Biochemist: A glutamate sits midway along an exposed strand of our target, a bacterial nucleoid-associated protein, and a nanobody lies against it.

Target sequence: MSILDQGKMLLKAKQMQKELKNIEVEAQSGDGSITVVVNGEMHLKELTLDESFLKPENKRQLEKNIQQTISEAMSRAQAITAEKTREIMKGMNLNIPGL

Starting nanobody: QVQLVESGGGLVQAGGSLRLSCAASGRTFSDYIMGWFRQAQGKEREFVATITPGDGTTYYTNSVKGRFTISRDDATNTVYLQMNSLKPEDTAIYYCAARLGIRVRKKGKGRGVDYWGQGTQVTVSS

Structural biologist: That is the target's Glu26, numbering each chain sequentially rather than by an antibody scheme. The binder's CDR3 pairs with this strand from Asn22 to Gln28, while CDR2 meets the following loop. Every structure and binding effect here, however plausible, is computed rather than measured.

Biochemist: I'd welcome your opinion on whether Tyr59Leu in CDR2, with Val104Ile in CDR3, pushes affinity up or down.

Structural biologist: Down, by prediction. Tyr59 originally rests on target Gly30 and Asp31, and Val104 on target Ile80. The variant has no reliable pose, and either edit could be responsible.

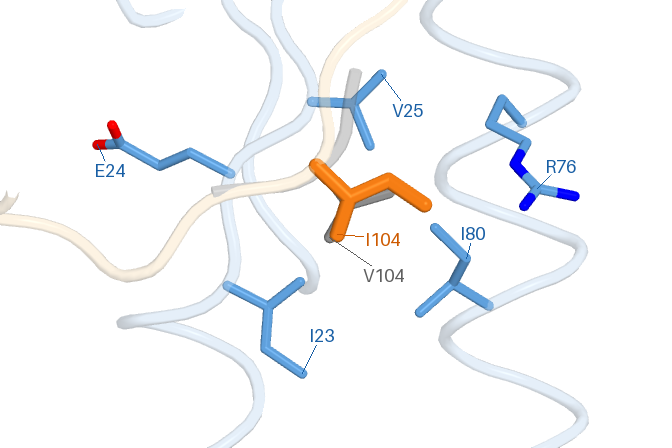
Val104Ile near target Arg76 and Ile80, with the old side chain gray, the new one orange and target residues blue. Only one of the repeated predictions is pictured each time, with dashes for its possible hydrogen bonds; some don't hold up in repeat predictions, and the text doesn't count them.

Biochemist: Before I put Arg103Tyr and Gly112Met, both in CDR3, on the order sheet, do they hurt binding?

Structural biologist: No, predicted binding improves greatly, making this the incumbent. Tyr103 gives up arginine's salt bridge to target Glu26 but keeps the backbone hydrogen bond. Met112 lies against that glutamate, which glycine only grazes. Covering it may outweigh the charge pair and a few contacts lost nearby, though neither edit is isolated.

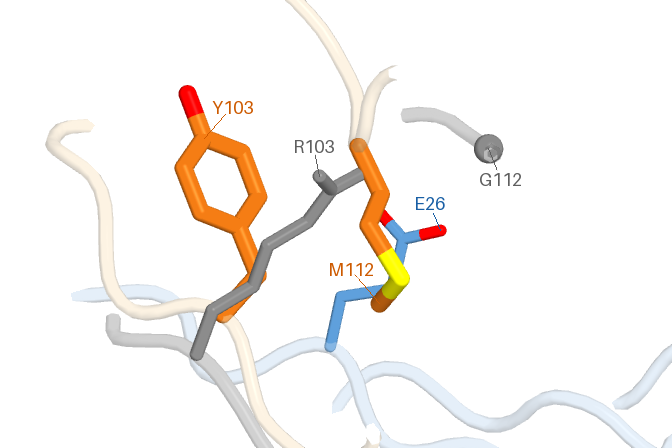
Arg103Tyr and Gly112Met beside target Glu26.

Biochemist: Would Gly101His, Arg105Glu, Lys106Ser and Met112Pro, all in CDR3, strengthen the grip?

Structural biologist: No, the modelled grip weakens sharply, with no dependable pose. The incumbent's Arg105 forms salt bridges with target Glu24 and Glu26, so glutamate there probably repels them. Proline also replaces the methionine covering Glu26, but the four effects can't be separated.

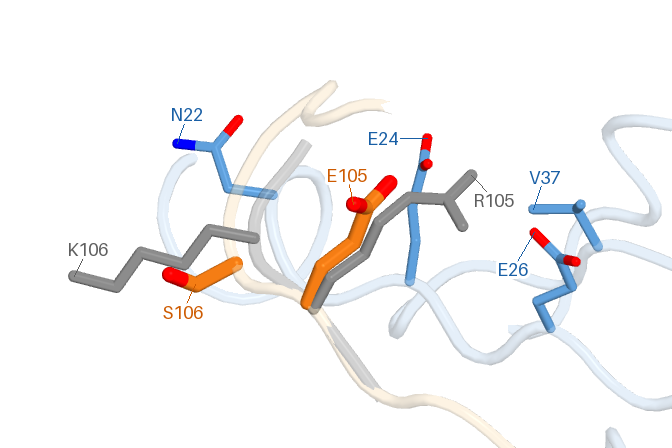
Arg105Glu and Lys106Ser near target Asn22, Glu24 and Glu26.

Biochemist: Do Arg105Lys and Arg111Glu push affinity up or down?

Structural biologist: Far down, in the prediction, and the pose becomes uncertain. Arg111 in CDR3 pairs with target Glu26 and Glu46. Reversing its charge is the likelier culprit, although lysine may also bridge less well than Arg105.

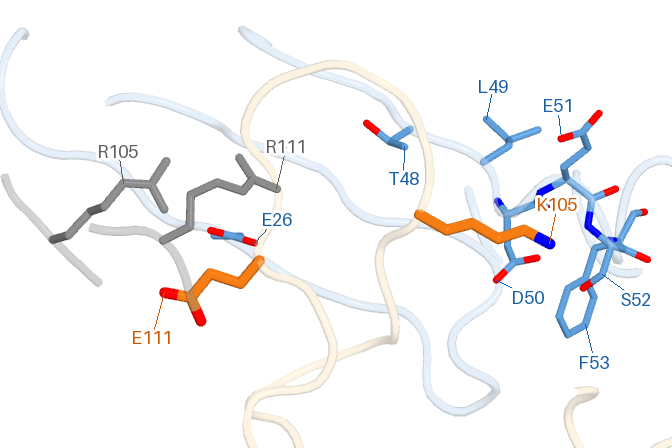
Arg105Lys and Arg111Glu laid onto the incumbent's pose, with target Glu26 and Thr48 through Phe53.

Biochemist: Before I order Ile33Leu in CDR1, does it hurt?

Structural biologist: Yes, predicted binding suffers badly. Isoleucine skims target Gln28, Ser29 and Gly30, whereas leucine presses against Gly30. The contacts don't explain so large a loss.

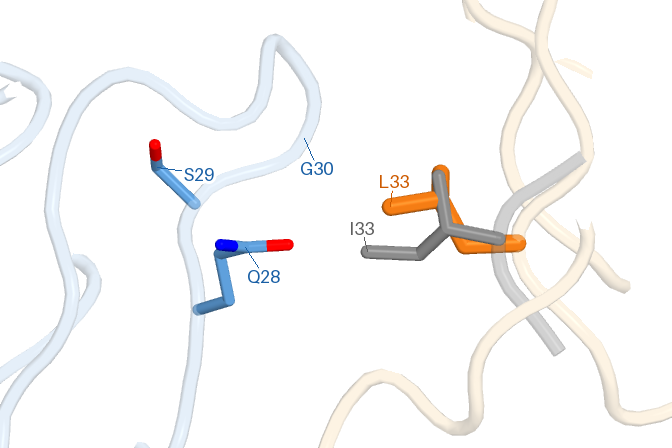
Ile33Leu beside target Gln28, Ser29 and Gly30.

Biochemist: Would Ile102Trp with Val104Ser in CDR3 strengthen the grip?

Structural biologist: No, computed binding stays roughly where it is. Tryptophan extends position 102's reach from target Arg76 to Ala27 and Ile80, while serine surrenders valine's packing against Arg76 and Ile80. The two may cancel, and the incumbent stays.

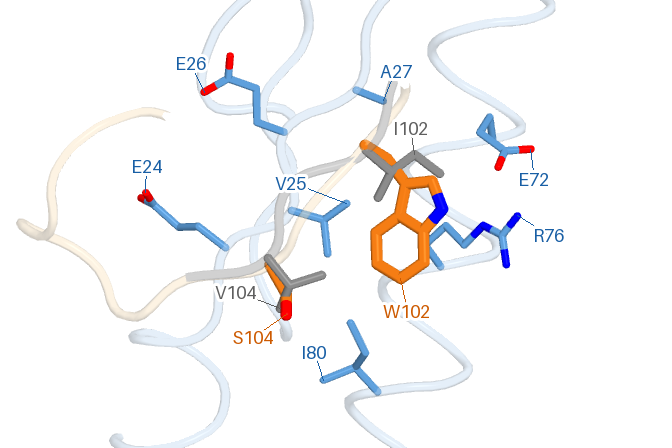
Ile102Trp and Val104Ser near target Ala27, Arg76 and Ile80.

Biochemist: What's your opinion of Arg99Lys, Ile102Pro, Lys106Arg and Arg111Asn in CDR3: up or down?

Structural biologist: Steeply down, as modelled, with no credible pose. Asn111 cannot keep arginine's salt bridges to target Glu26 and Glu46, and proline may distort the paired strand. Both are plausible causes, but neither is isolated.

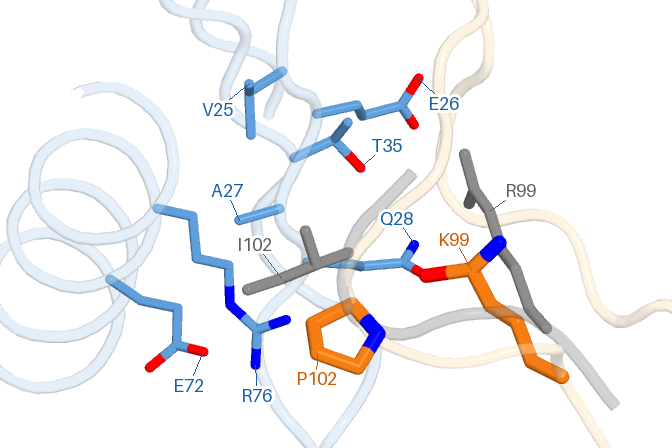
Ile102Pro and Arg99Lys near target Glu26, Gln28 and Arg76.

Biochemist: Does Arg99Phe, at the start of CDR3, hurt binding?

Structural biologist: Yes, binding is expected to suffer. Phenylalanine leans on target Gln28 just as arginine does, so packing alone seems insufficient. The ring lacks the charge and hydrogen-bond donors that would suit this polar patch.

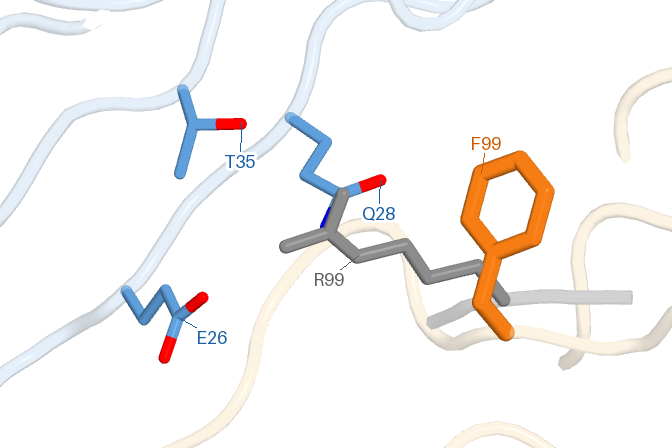
Arg99Phe near target Glu26, Gln28 and Thr35.

Biochemist: Would Thr50His in CDR2 strengthen the grip?

Structural biologist: No, it greatly weakens the predicted grip and leaves the pose unresolved. Threonine hydrogen-bonds to the backbone of target Gly30, and histidine is probably too bulky for that close approach.

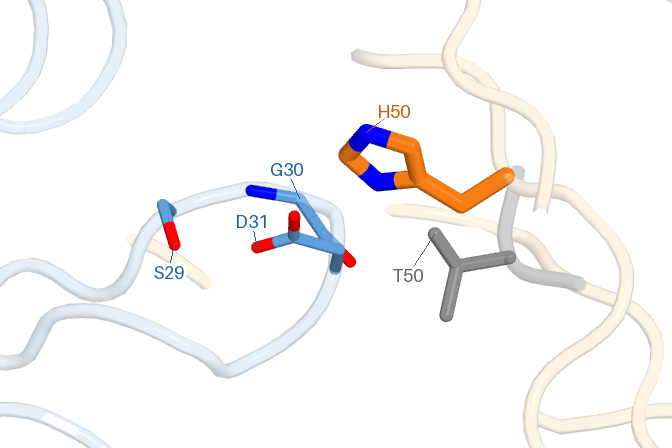
Thr50His beside target Ser29, Gly30 and Asp31.

Biochemist: And do Thr50Asn and Arg99Thr together move affinity up or down?

Structural biologist: Far down, by prediction, again without a trustworthy pose. Asparagine may miss threonine's bond to target Gly30, and Thr99 may be too short to lie along target Gln28. Either could account for it.

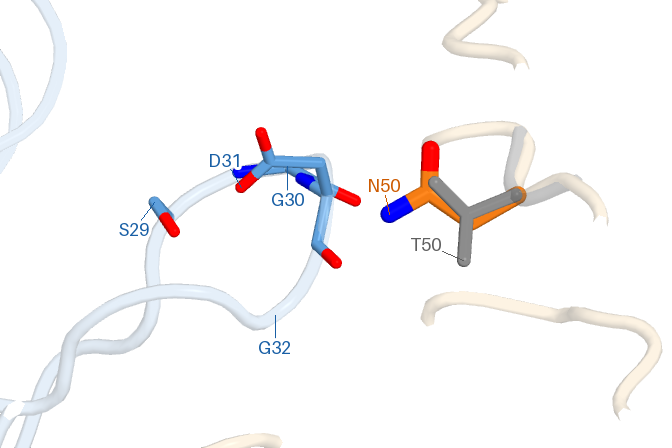
Thr50Asn laid onto the incumbent's pose, near target Ser29 through Gly32.

Biochemist: Before Ile102Met goes on the order sheet, does it hurt?

Structural biologist: No, it's essentially neutral in the model, so it isn't kept. Methionine retains target Arg76 and adds Val25 and Glu72, while binder Glu44 comes near the like-charged target Glu51. Position 102 seems to tolerate different hydrophobic shapes.

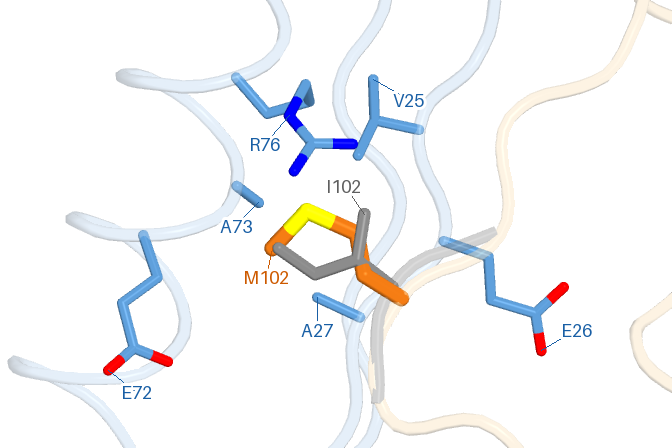
Ile102Met among target Val25, Glu72 and Arg76.

Biochemist: Would Leu100Asp in CDR3 tighten the grip?

Structural biologist: No, the computed grip weakens. Leucine only brushes target Gln28, and aspartate makes no lasting contact. An added negative charge may be unwelcome near so acidic a surface.

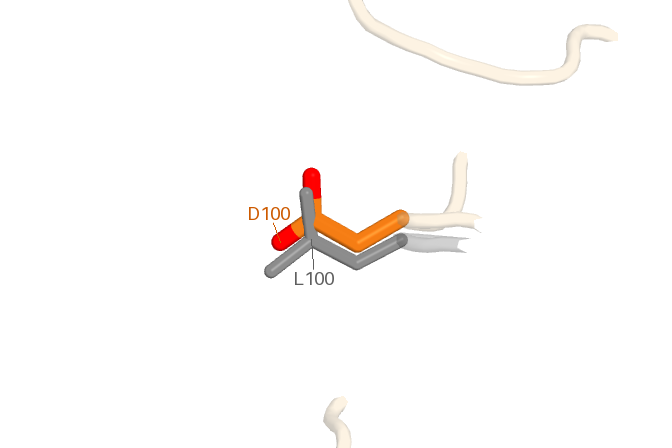
Leu100Asp, with no target residue close enough to be drawn.

Biochemist: Does Gly101Trp push affinity up or down?

Structural biologist: Down, in the prediction. Tryptophan keeps glycine's backbone pairing with target Gln28 and adds another hydrogen bond to that backbone, but binder Val104 loses target Arg76. Perhaps the ring nudges CDR3 out of place.

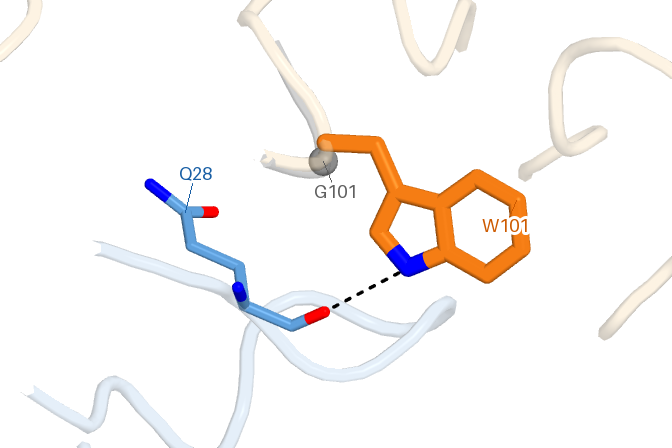
Gly101Trp beside target Gln28.

Biochemist: If I order Arg99Trp, does binding suffer?

Structural biologist: Yes, severely, as modelled, and no convincing pose emerges. Arginine's slender chain fits along target Gln28. Tryptophan, like phenylalanine, is uncharged and rigid, and its greater bulk may explain the larger loss.

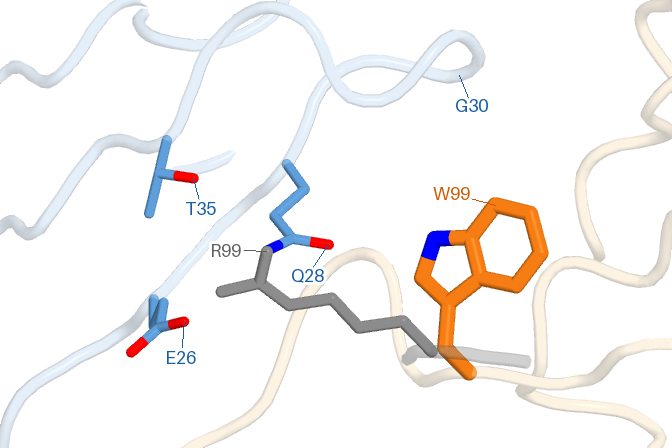
Arg99Trp near target Glu26, Gln28 and Gly30.

Biochemist: Would Tyr59Phe strengthen the grip?

Structural biologist: No, predicted binding is about level, and tyrosine stays. Both rings cover target Gly30 and Asp31, so the hydroxyl looks dispensable.

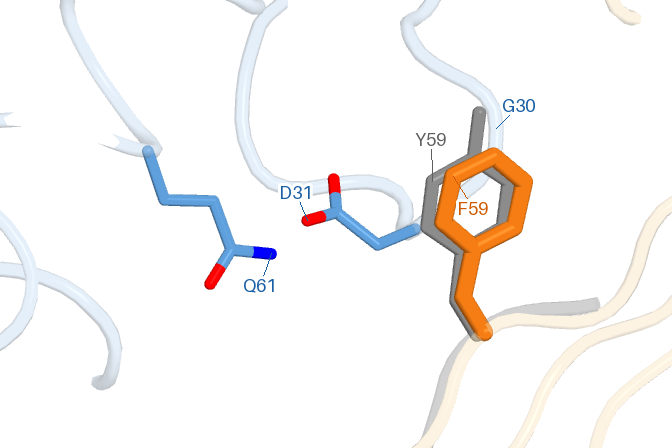
Tyr59Phe beside target Gly30 and Asp31.

Biochemist: I'd welcome your opinion on Gly101Lys: affinity up or down?

Structural biologist: Up, by prediction, and it becomes the incumbent. Lysine keeps the pairing with target Gln28, adds a hydrogen bond to its backbone and forms a salt bridge with target Glu72. Binder Ile33 and Leu100 also engage Gln28. Tryptophan makes that extra hydrogen bond too, so charge and flexibility probably make the difference.

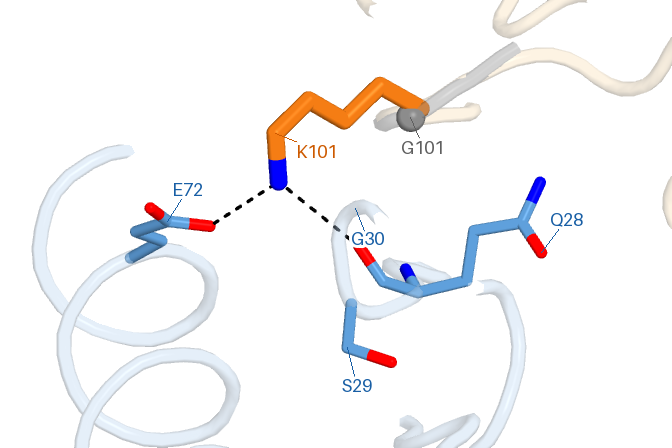
Gly101Lys with target Gln28 and Glu72.

Biochemist: Before I order Ile33Val, Thr58Glu, Lys109Gln and Val113Pro together, do they hurt?

Structural biologist: No, they help in the model, and all four join the incumbent. Valine eases away from target Gln28 and Gly30, while the others, in CDR2 and CDR3, have no steady target contact before or after. Less crowding or a stiffer CDR3 might contribute, but the contacts don't settle it.

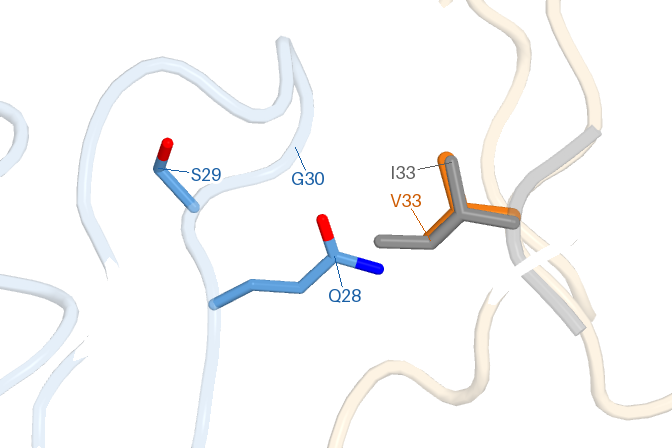
Ile33Val near target Gln28, Ser29 and Gly30.

Biochemist: Would Thr50Ser with Leu100Phe strengthen the grip?

Structural biologist: No, the expected grip weakens. Serine keeps the bond to target Gly30 but loses the packing that threonine now makes against Asp31. Phe100 loses the backbone hydrogen bond to target Gln28, and binder Arg99 and Met112 lose polar contacts with the strand. Either edit may be responsible.

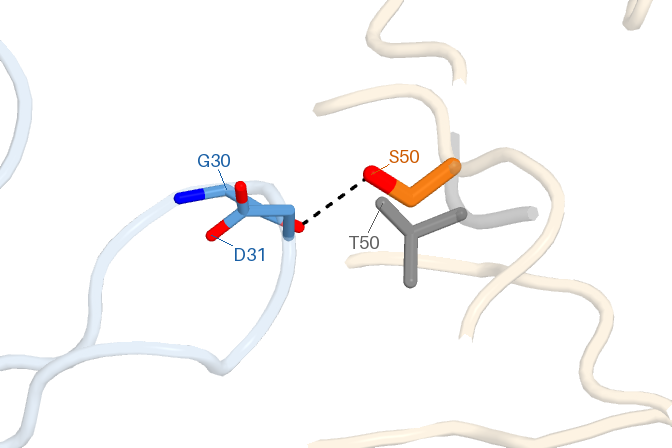
Thr50Ser beside target Gly30 and Asp31.

Biochemist: Does Asp114Val, near the end of CDR3, push affinity up or down?

Structural biologist: Up, as predicted, and it is carried forward. Neither residue holds a target contact, so the effect looks indirect. Binder Arg99 trades its salt bridge with target Glu26 for hydrogen bonds to the Gln28 side chain and the Ser29 and Gly30 backbone, while it and Leu100 lose backbone bonds to Gln28. Removing the aspartate may free the arginine to reorient.

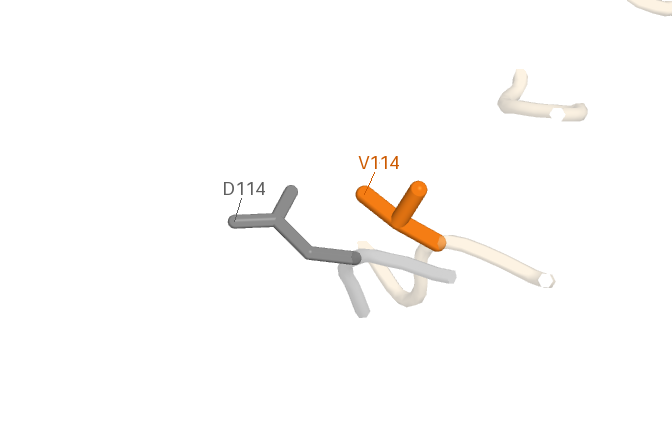
Asp114Val, with no target residue near enough to be drawn.

Biochemist: Which design is best overall?

Structural biologist: That last variant, carrying Ile33Val, Thr58Glu, Gly101Lys, Arg103Tyr, Lys109Gln, Gly112Met, Val113Pro and Asp114Val. Its predicted binding is far better than the starting design's, with a confidently modelled interface.

Final nanobody: QVQLVESGGGLVQAGGSLRLSCAASGRTFSDYVMGWFRQAQGKEREFVATITPGDGTEYYTNSVKGRFTISRDDATNTVYLQMNSLKPEDTAIYYCAARLKIYVRKKGQGRMPVYWGQGTQVTVSS

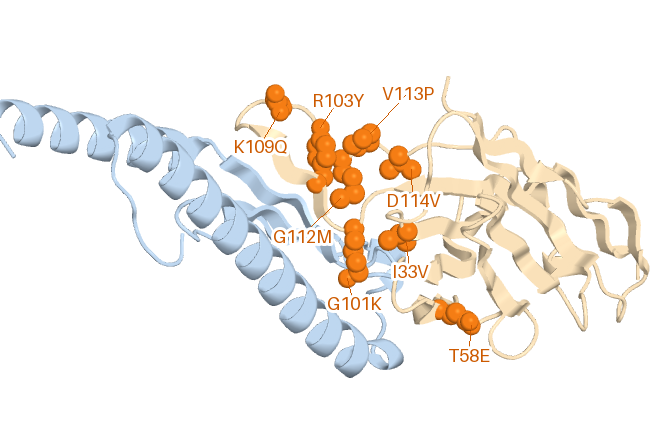
The whole final complex, with the target pale blue, the binder pale orange and side chains that differ from the start as orange spheres.

Biochemist: So what does this target want from a binder?

Structural biologist: The predictions favor a CDR3 whose backbone, at 101, 103, 105 and 107, pairs with target Gln28, Glu26, Glu24 and Asn22. They favor positive side chains facing the acids: Lys101 to target Glu72, Arg105 to Glu24 and Glu26, and Arg111 to Glu46. Yet Tyr103 with Met112 suggests that covering Glu26 can beat another salt bridge. Hydrophobic residues at 102 and 104 suit the target helix around Arg76 and Ile80.

At the target's Ser29 to Asp31 loop, they favor Arg99 and a compact Thr50 as hydrogen-bond donors, with an aromatic ring at 59. Framework Phe47 stays against target Asp31 and Phe53, though it is never varied. They disfavor aromatics at 99, histidine at 50, tryptophan at 101, leucine at 33, aspartate at 100 or 114 and, less certainly, acids at 105 or 111.